Nanobody design against Escherichia coli X polypeptide

Target, X polypeptide: MKKWMLAICLMFINEICHATDCFDLAGRDYKIDPDLLRAISWKESRYRVNAIGINPVTGYGSGLMQVDSQHFNELARYGIKPEHLTTDPCMNIYTGAYYLAIAFKKWGVSWEAVGAYNAGFRKTERQNQRRLAYASDVYRIYTGIKSSKGIRIPATKKSLPEINSVQNN

Starting nanobody, numbered sequentially: QVQLQESGGGLVQPGGSLRLSCAASGGSSRFSIMSWVRQAPGEGREWVSSIRTIGGRTFYADSVKGRFTIARDNVKNTLYLLMDSLKSDDTAVYYCAKVEFPRPAKLKLHWGQGTQVTVSS

This is the structural model for those sequences.
Amino acid sequence: MKKWMLAICLMFINEICHATDCFDLAGRDYKIDPDLLRAISWKESRYRVNAIGINPVTGYGSGLMQVDSQHFNELARYGIKPEHLTTDPCMNIYTGAYYLAIAFKKWGVSWEAVGAYNAGFRKTERQNQRRLAYASDVYRIYTGIKSSKGIRIPATKKSLPEINSVQNN
Amino acid sequence: QVQLQESGGGLVQPGGSLRLSCAASGGSSRFSIMSWVRQAPGEGREWVSSIRTIGGRTFYADSVKGRFTIARDNVKNTLYLLMDSLKSDDTAVYYCAKVEFPRPAKLKLHWGQGTQVTVSS
Repeated sequence: MKKWMLAICLMFINEICHATDCFDLAGRDYKIDPDLLRAISWKESRYRVNAIGINPVTGYGSGLMQVDSQHFNELARYGIKPEHLTTDPCMNIYTGAYYLAIAFKKWGVSWEAVGAYNAGFRKTERQNQRRLAYASDVYRIYTGIKSSKGIRIPATKKSLPEINSVQNN
Repeated sequence: QVQLQESGGGLVQPGGSLRLSCAASGGSSRFSIMSWVRQAPGEGREWVSSIRTIGGRTFYADSVKGRFTIARDNVKNTLYLLMDSLKSDDTAVYYCAKVEFPRPAKLKLHWGQGTQVTVSS
């Protein structure tokens, strides 16, 4: 293998590592398990940096964490434009982690708060069921990520165990 | 507390160039985004360009692409805007802004005082 061909391969690997690094960085900064952020990103976009998820009632979600268009006016005042959320994986991950941290601050570190990331905070039976369904999907993905790393989640008497607020891999 | 101070504005002819500087102090070393935002007389603030502090990726408004370059000196903690091919439409007060992703979960937006750029013949 020639040196320049190896360097090209390393550049592609480095871009992938940058996205992975931002899950770890955002998780560290927000005290959120990075694998929870990875699980949400998989559920929201299947790790597609340029994903657009149409919601005909509320607008759309953008990028890895499907940042909701309802936030775009606030984010734009901070220099976070919608086009950045579909072209910069790190900016998207930090922005998504920020909104998950808001949910955790509002409802505690819980699977109900994870469900609120997607279905919001309105206390109706319909929204409760949507939050539970979302959280169950994220939990399944989260345990798959942990299992792929040789990490076992202790069995619980409930379907959704407590979430650790900070996790090093 | 983050403090931002802009400099380098002035009067320049169309087609001319300027370099704006923003000296930053205080704040954390966490992930943040630094931006240039401008405001022409009687108008709202218009985002111009941003750079993230980790990885250094840059972003530009369509109105300035190819003419403006944002850069950051990590050692001096200074943000720059290199403005080339200036037009009368670029006349504005240029503000430096920084958003930090703090713990607890509330974005903090910091602004400088602004520096005037005037493009006229």

Every structure and binding outcome here comes from computation, not measurement.

Trial 1. With Phe31→Ile and Ser35→Trp in CDR1, the binder is predicted to bind less strongly than the starting design. Phe31 lies against target Cys90 and Tyr94, while Ser35 only grazes target Tyr78 and Gly79. The mutant cannot be placed reliably, so lost aromatic packing and crowding by tryptophan are both just possibilities. Neither mutation is kept.

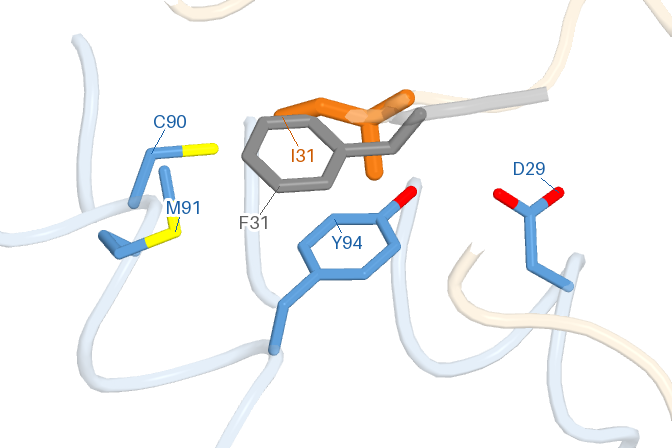
Phe31→Ile, with the old side chain gray, the new one orange, and target Asp29, Cys90, Met91 and Tyr94 blue. Each close-up shows one of several predicted models, with close polar atoms joined by dashes; some don't hold up in repeat predictions, and the text doesn't count them.

Trial 2. Val99→Ile in CDR3 makes a poorer predicted binder than the best design so far, and is dropped. Valine rests on target Tyr78. Isoleucine's placement is uncertain, but the result suggests little room for an extra carbon.

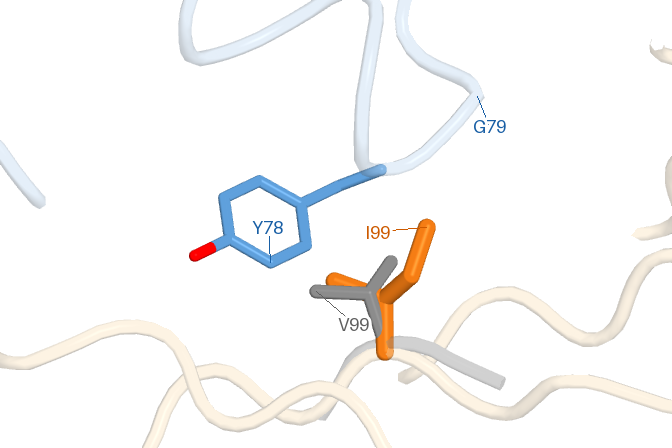
Val99→Ile beside target Tyr78 and Gly79.

Trial 3. After Arg103→Glu in CDR3, modelled binding moves downward. Arginine hydrogen-bonds to the target's Asp29 backbone and lies against its Lys31, despite their shared positive charge. Glutamate could relieve that repulsion but cannot donate the hydrogen bond, which may matter more. No dependable structure confirms this, and arginine stays.

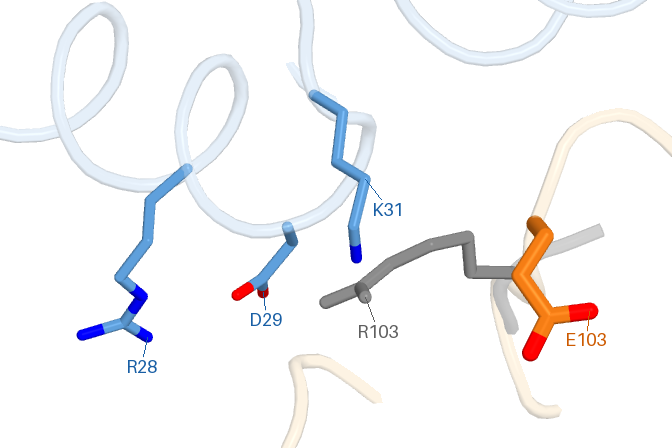
Arg103→Glu near target Arg28, Asp29 and Lys31.

Trial 4. For Phe101→Pro and Leu107→Pro, the prediction is impaired binding. Phe101 sits among target Tyr30, Ile80, Tyr94 and Tyr98. Leu107 meets target Tyr78 and Tyr98, and its backbone hydrogen-bonds to the latter. Two prolines plausibly remove packing and distort CDR3, although the new pose is unreliable. Both are discarded.

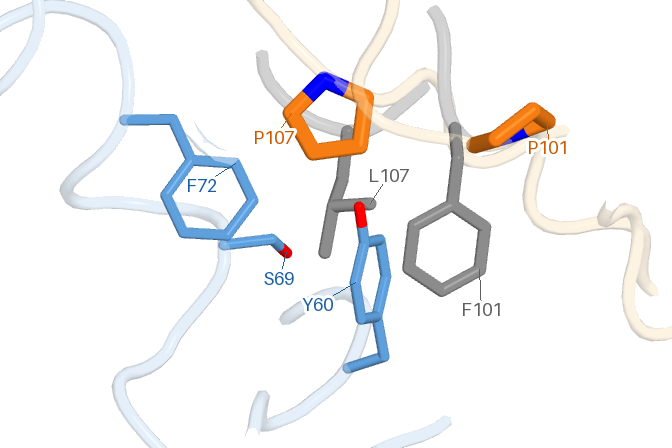
Phe101→Pro and Leu107→Pro, with the old binder overlaid on the new pose, and target Tyr60, Ser69 and Phe72.

Trial 5. Arg52→Gly with Phe101→Ile computes as negative for binding, and the pair is dropped. Arg52, in CDR2, forms a salt bridge with target Asp88 and touches target Cys90. Glycine cannot make that bridge, and isoleucine offers the target's tyrosines no ring. The mutant's contacts are unresolved, and either loss could be responsible.

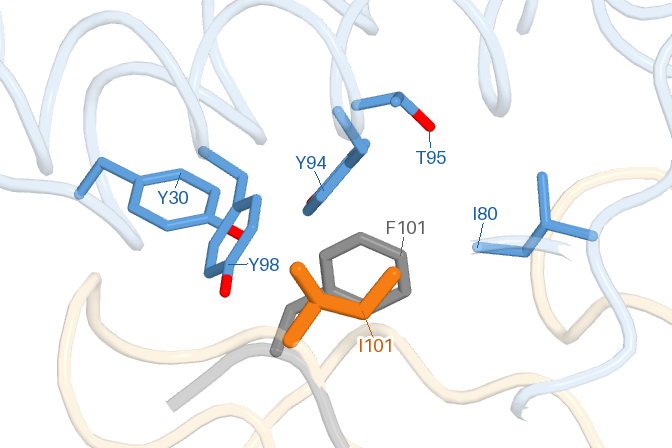
Phe101→Ile among target Tyr30, Ile80, Tyr94, Thr95 and Tyr98.

Trial 6. Once Ala105→Trp and Leu107→Met are made, the binder is expected to grip more loosely. Ala105 only brushes target Tyr98, a ring that binder Leu107 also contacts. Tryptophan may be too bulky, or flexible methionine may fit less snugly, but no trustworthy pose distinguishes these. Neither is retained.

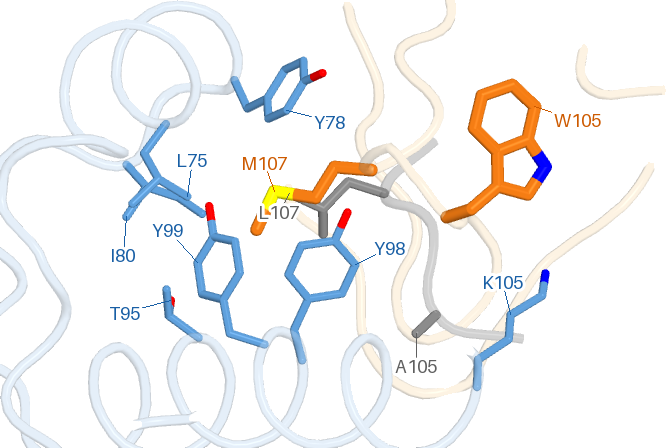
Ala105→Trp and Leu107→Met with target residues including Tyr78, Tyr98 and Lys105.

Trial 7. Bearing Ile33→Tyr and Arg103→Glu, the binder has about unchanged predicted strength. Ile33 makes hydrophobic contact with target Ile80 and Met91, and Arg103 bonds to the target's Asp29 backbone. Since Arg103→Glu alone does worse, tyrosine may compensate, though the mutant's uncertain placement makes that tentative. The starting design remains the best design so far.

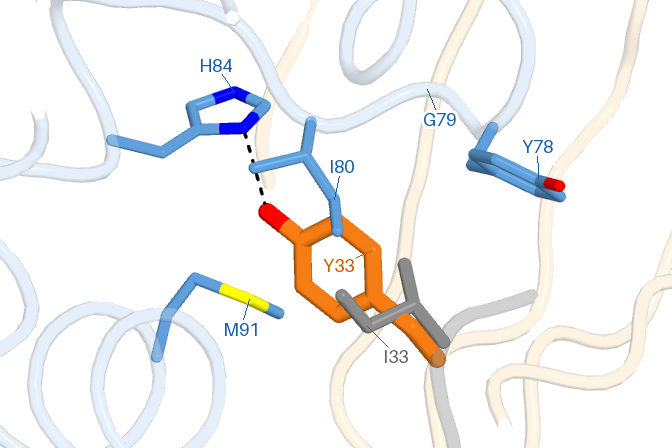
Ile33→Tyr near target Tyr78, Gly79, Ile80, His84 and Met91.

Trial 8. Val99→Leu and Ala105→Gly give a poorer binder in the model, and are set aside. Leucine enlarges the side chain facing target Tyr78, while glycine removes a methyl near target Tyr98 and may loosen the loop. Crowding at binder position 99 would agree with trial 2, but the new geometry is undetermined.

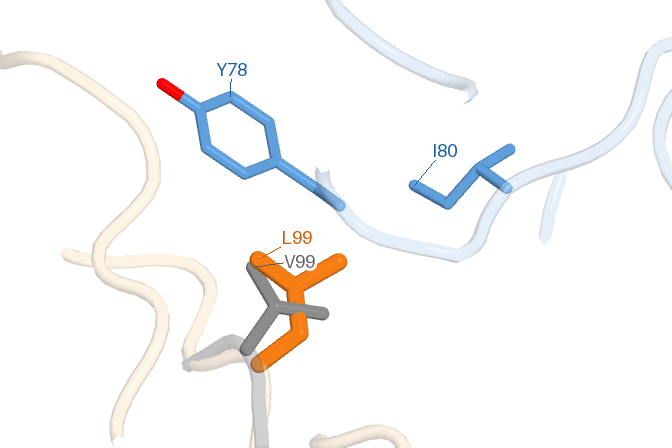
Val99→Leu beside target Tyr78 and Ile80.

Trial 9. After Arg30→Gly and Pro102→Leu, predicted binding moves sharply upward, and both are carried forward. Arg30 leans on target Asp29, which glycine scarcely reaches. Leucine, like proline, only skims target Tyr30. Elsewhere, binder Arg103 gains packing with target Asp29 and binder Ala105 with target Lys105, while binder Leu107 loses its backbone hydrogen bond. These contacts hardly explain so large a gain. Freer loop backbones may help, but neither mutation can be credited alone.

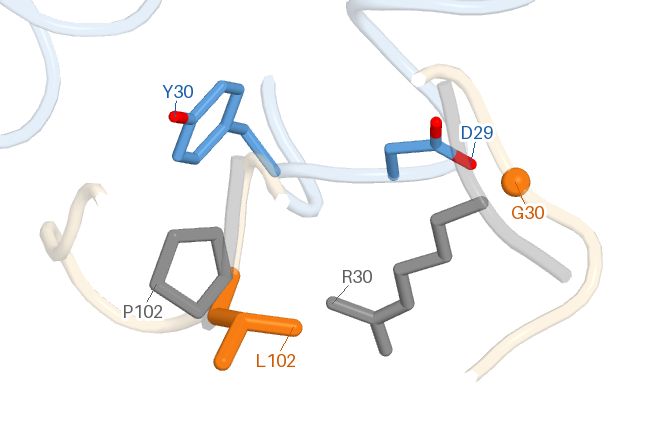
Arg30→Gly and Pro102→Leu beside target Asp29 and Tyr30.

Trial 10. For Arg57→Tyr and Pro104→Val, the model gives improved binding, and both join the best design so far. In CDR2, tyrosine keeps arginine's hydrogen bond to the target's Thr87 backbone and its contact with target Asp88. Valine trades proline's packing on target Lys105 for a backbone hydrogen bond to it. Binder Trp47 shifts from target Lys81 and His84 to Tyr78 and Gly79, and binder Phe59 leaves target Met91. The new bond or this reseating may account for the gain.

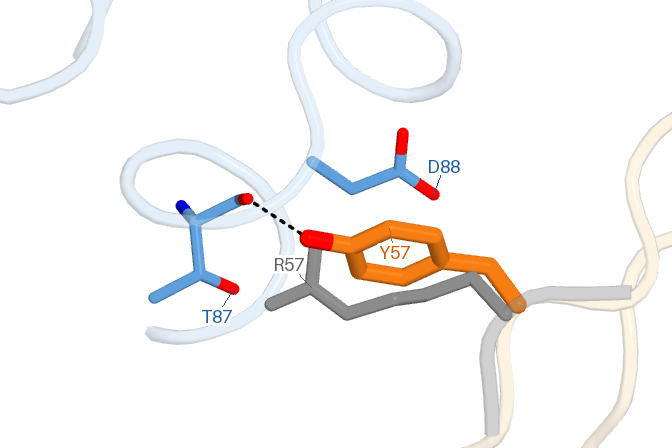
Arg57→Tyr beside target Thr87 and Asp88.

Trial 11. Tyr57→Arg with Leu102→Gly has a negative computed effect on binding, and is not kept. Arginine still bonds to target Thr87, and glycine adds a backbone hydrogen bond to target Tyr30. However, binder Val104 loses its bond to target Lys105, and binder Trp47 and Phe59 regain their earlier partners. Undoing the previous arrangement may outweigh the added bond.

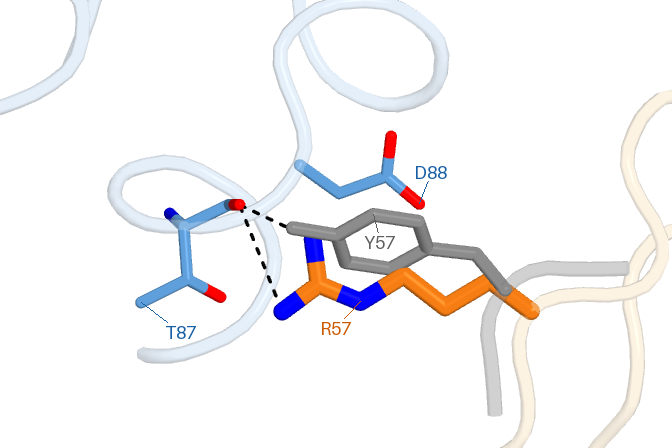
Tyr57→Arg beside target Thr87 and Asp88.

Trial 12. With Tyr57→Arg and Arg103→Ala, the predicted grip is looser, so both are dropped. Arg57 preserves tyrosine's contacts. Alanine removes the charge conflict with target Lys31, but also the packing against it. Binder Trp47 reverts again and binder Phe101 loses target Tyr98. A new hydrogen bond from binder Arg52 to target His18 apparently does not make up for these changes.

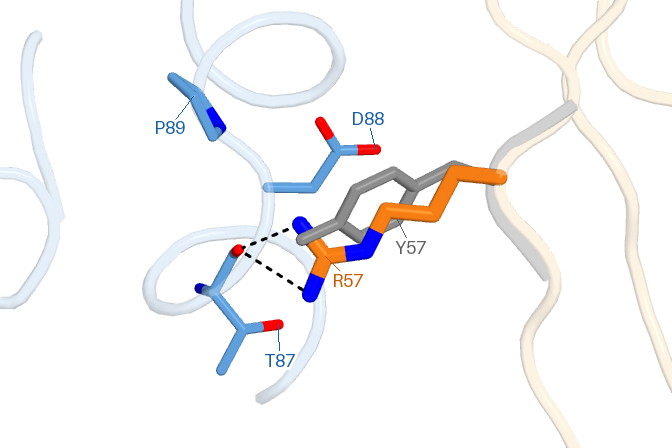
Tyr57→Arg near target Thr87, Asp88 and Pro89.

Trial 13. Carrying Tyr57→His and Lys106→Tyr, the binder is predicted to bind far less strongly. Histidine hydrogen-bonds to target Asp88 instead of the Thr87 backbone, while binder position 106 stays at the fringe of target Tyr98. Binder Ile54 gains target Leu25, but the binder's Trp47 shift and weakened Phe101 packing from trial 12 recur. Altered seating may contribute, though the size of the loss is unexplained. Neither mutation is kept.

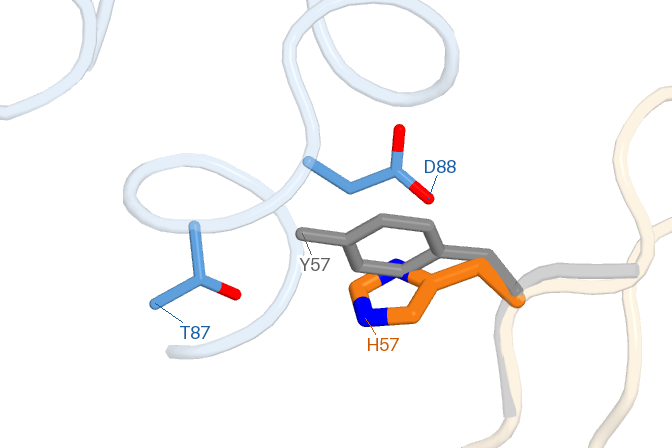
Tyr57→His beside target Thr87 and Asp88.

Trial 14. Leu107→Met alone makes a far poorer predicted binder than the best design so far. Leucine contacts target Tyr78 and Tyr98, whereas the mutant finds no convincing binding position. Both side chains are hydrophobic, so leucine's compact, branched shape is probably what suits these rings. Leucine stays.

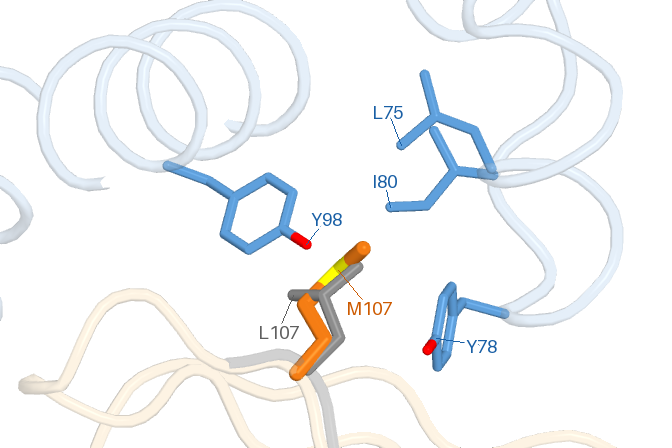
Leu107→Met among target Leu75, Tyr78, Ile80 and Tyr98.

Trial 15. After Phe101→Tyr, modelled binding moves slightly upward, and the mutation is adopted. The ring keeps its contacts with target Ile80, Tyr94 and Tyr98, and now also touches and hydrogen-bonds to target Thr95. A polar partner for the added hydroxyl likely explains the small gain. Binder Lys106 also comes near target Lys105, a possible source of repulsion.

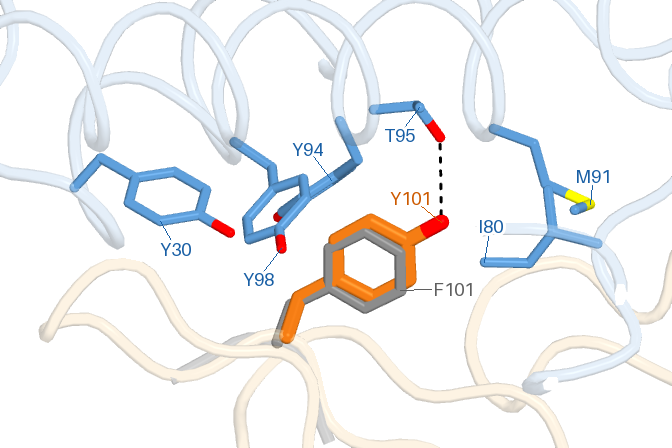
Phe101→Tyr among target Tyr30, Ile80, Met91, Tyr94, Thr95 and Tyr98.

Trial 16. Ala105→Pro computes as negative for binding, and alanine stays. Alanine by now rests on target Ala101 and Ile102, to which proline adds target Tyr30, Tyr98 and Lys105. Binder Arg52 and Tyr57 gain hydrogen bonds to target His18 and the Thr87 backbone, respectively. Yet binder Arg103 loses its bond to target Asp29, and binder Trp47 exchanges target Tyr78 and Gly79 for His84. Those losses, or strain from proline's ring, may outweigh the extra contacts.

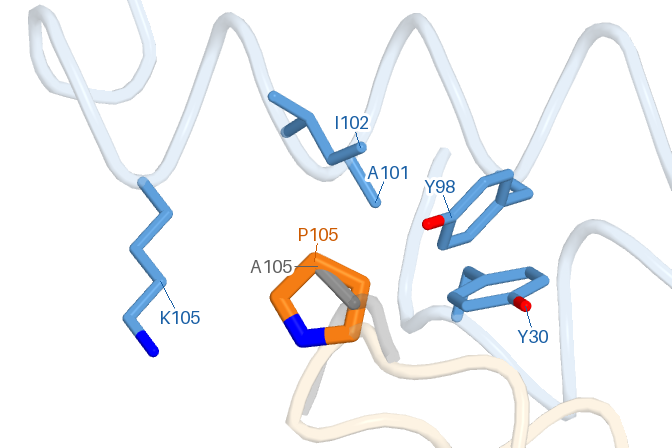
Ala105→Pro among target Tyr30, Tyr98, Ala101, Ile102 and Lys105.

The best design overall comes from trial 15 and carries Arg30→Gly, Arg57→Tyr, Phe101→Tyr, Pro102→Leu and Pro104→Val. It is predicted to bind far better than the start, with a confidently modelled interface.

Final nanobody: QVQLQESGGGLVQPGGSLRLSCAASGGSSGFSIMSWVRQAPGEGREWVSSIRTIGGYTFYADSVKGRFTIARDNVKNTLYLLMDSLKSDDTAVYYCAKVEYLRVAKLKLHWGQGTQVTVSS

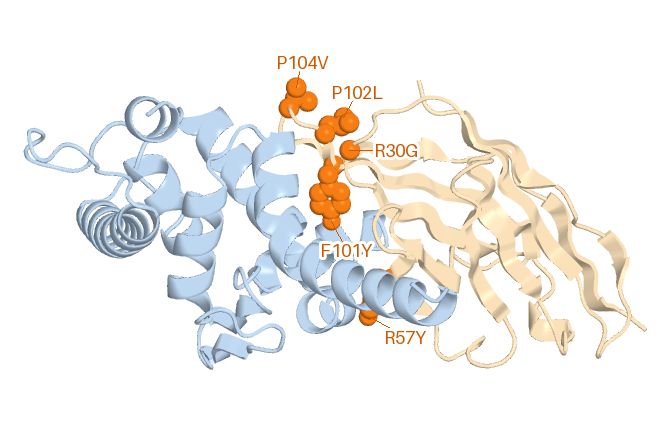
The final complex, with the target pale blue, the binder pale orange and side chains that differ from the start as orange spheres.

The predictions favor a binder whose CDR3 fits the target's tyrosine-rich helical surface closely. Binder position 101 suits an aromatic ring against target Ile80, Tyr94 and Tyr98, with a slight preference for tyrosine, which bonds to target Thr95. Binder Val99, Leu107 and Leu109 cover target Tyr78 with branched hydrophobic side chains, joined by framework Trp47. The binder's small Ala105 fits against target Ala101 and Ile102, and its hydrophobic Phe31 and Ile33 cover target Met91.

Around this core, the favored binder has Arg52 salt-bridged to target Asp88, Tyr57 against the same aspartate, and Arg103 bonded to the target's Asp29 backbone despite a nearby like charge. Binder Gly30 with Leu102, and Tyr57 with Val104, are supported only as pairs.

The predictions disfavor enlarging binder Val99, replacing Leu107 even with methionine, reversing the charge of Arg103 alone, and adding proline at the CDR3 positions tried, even where it brings more contact.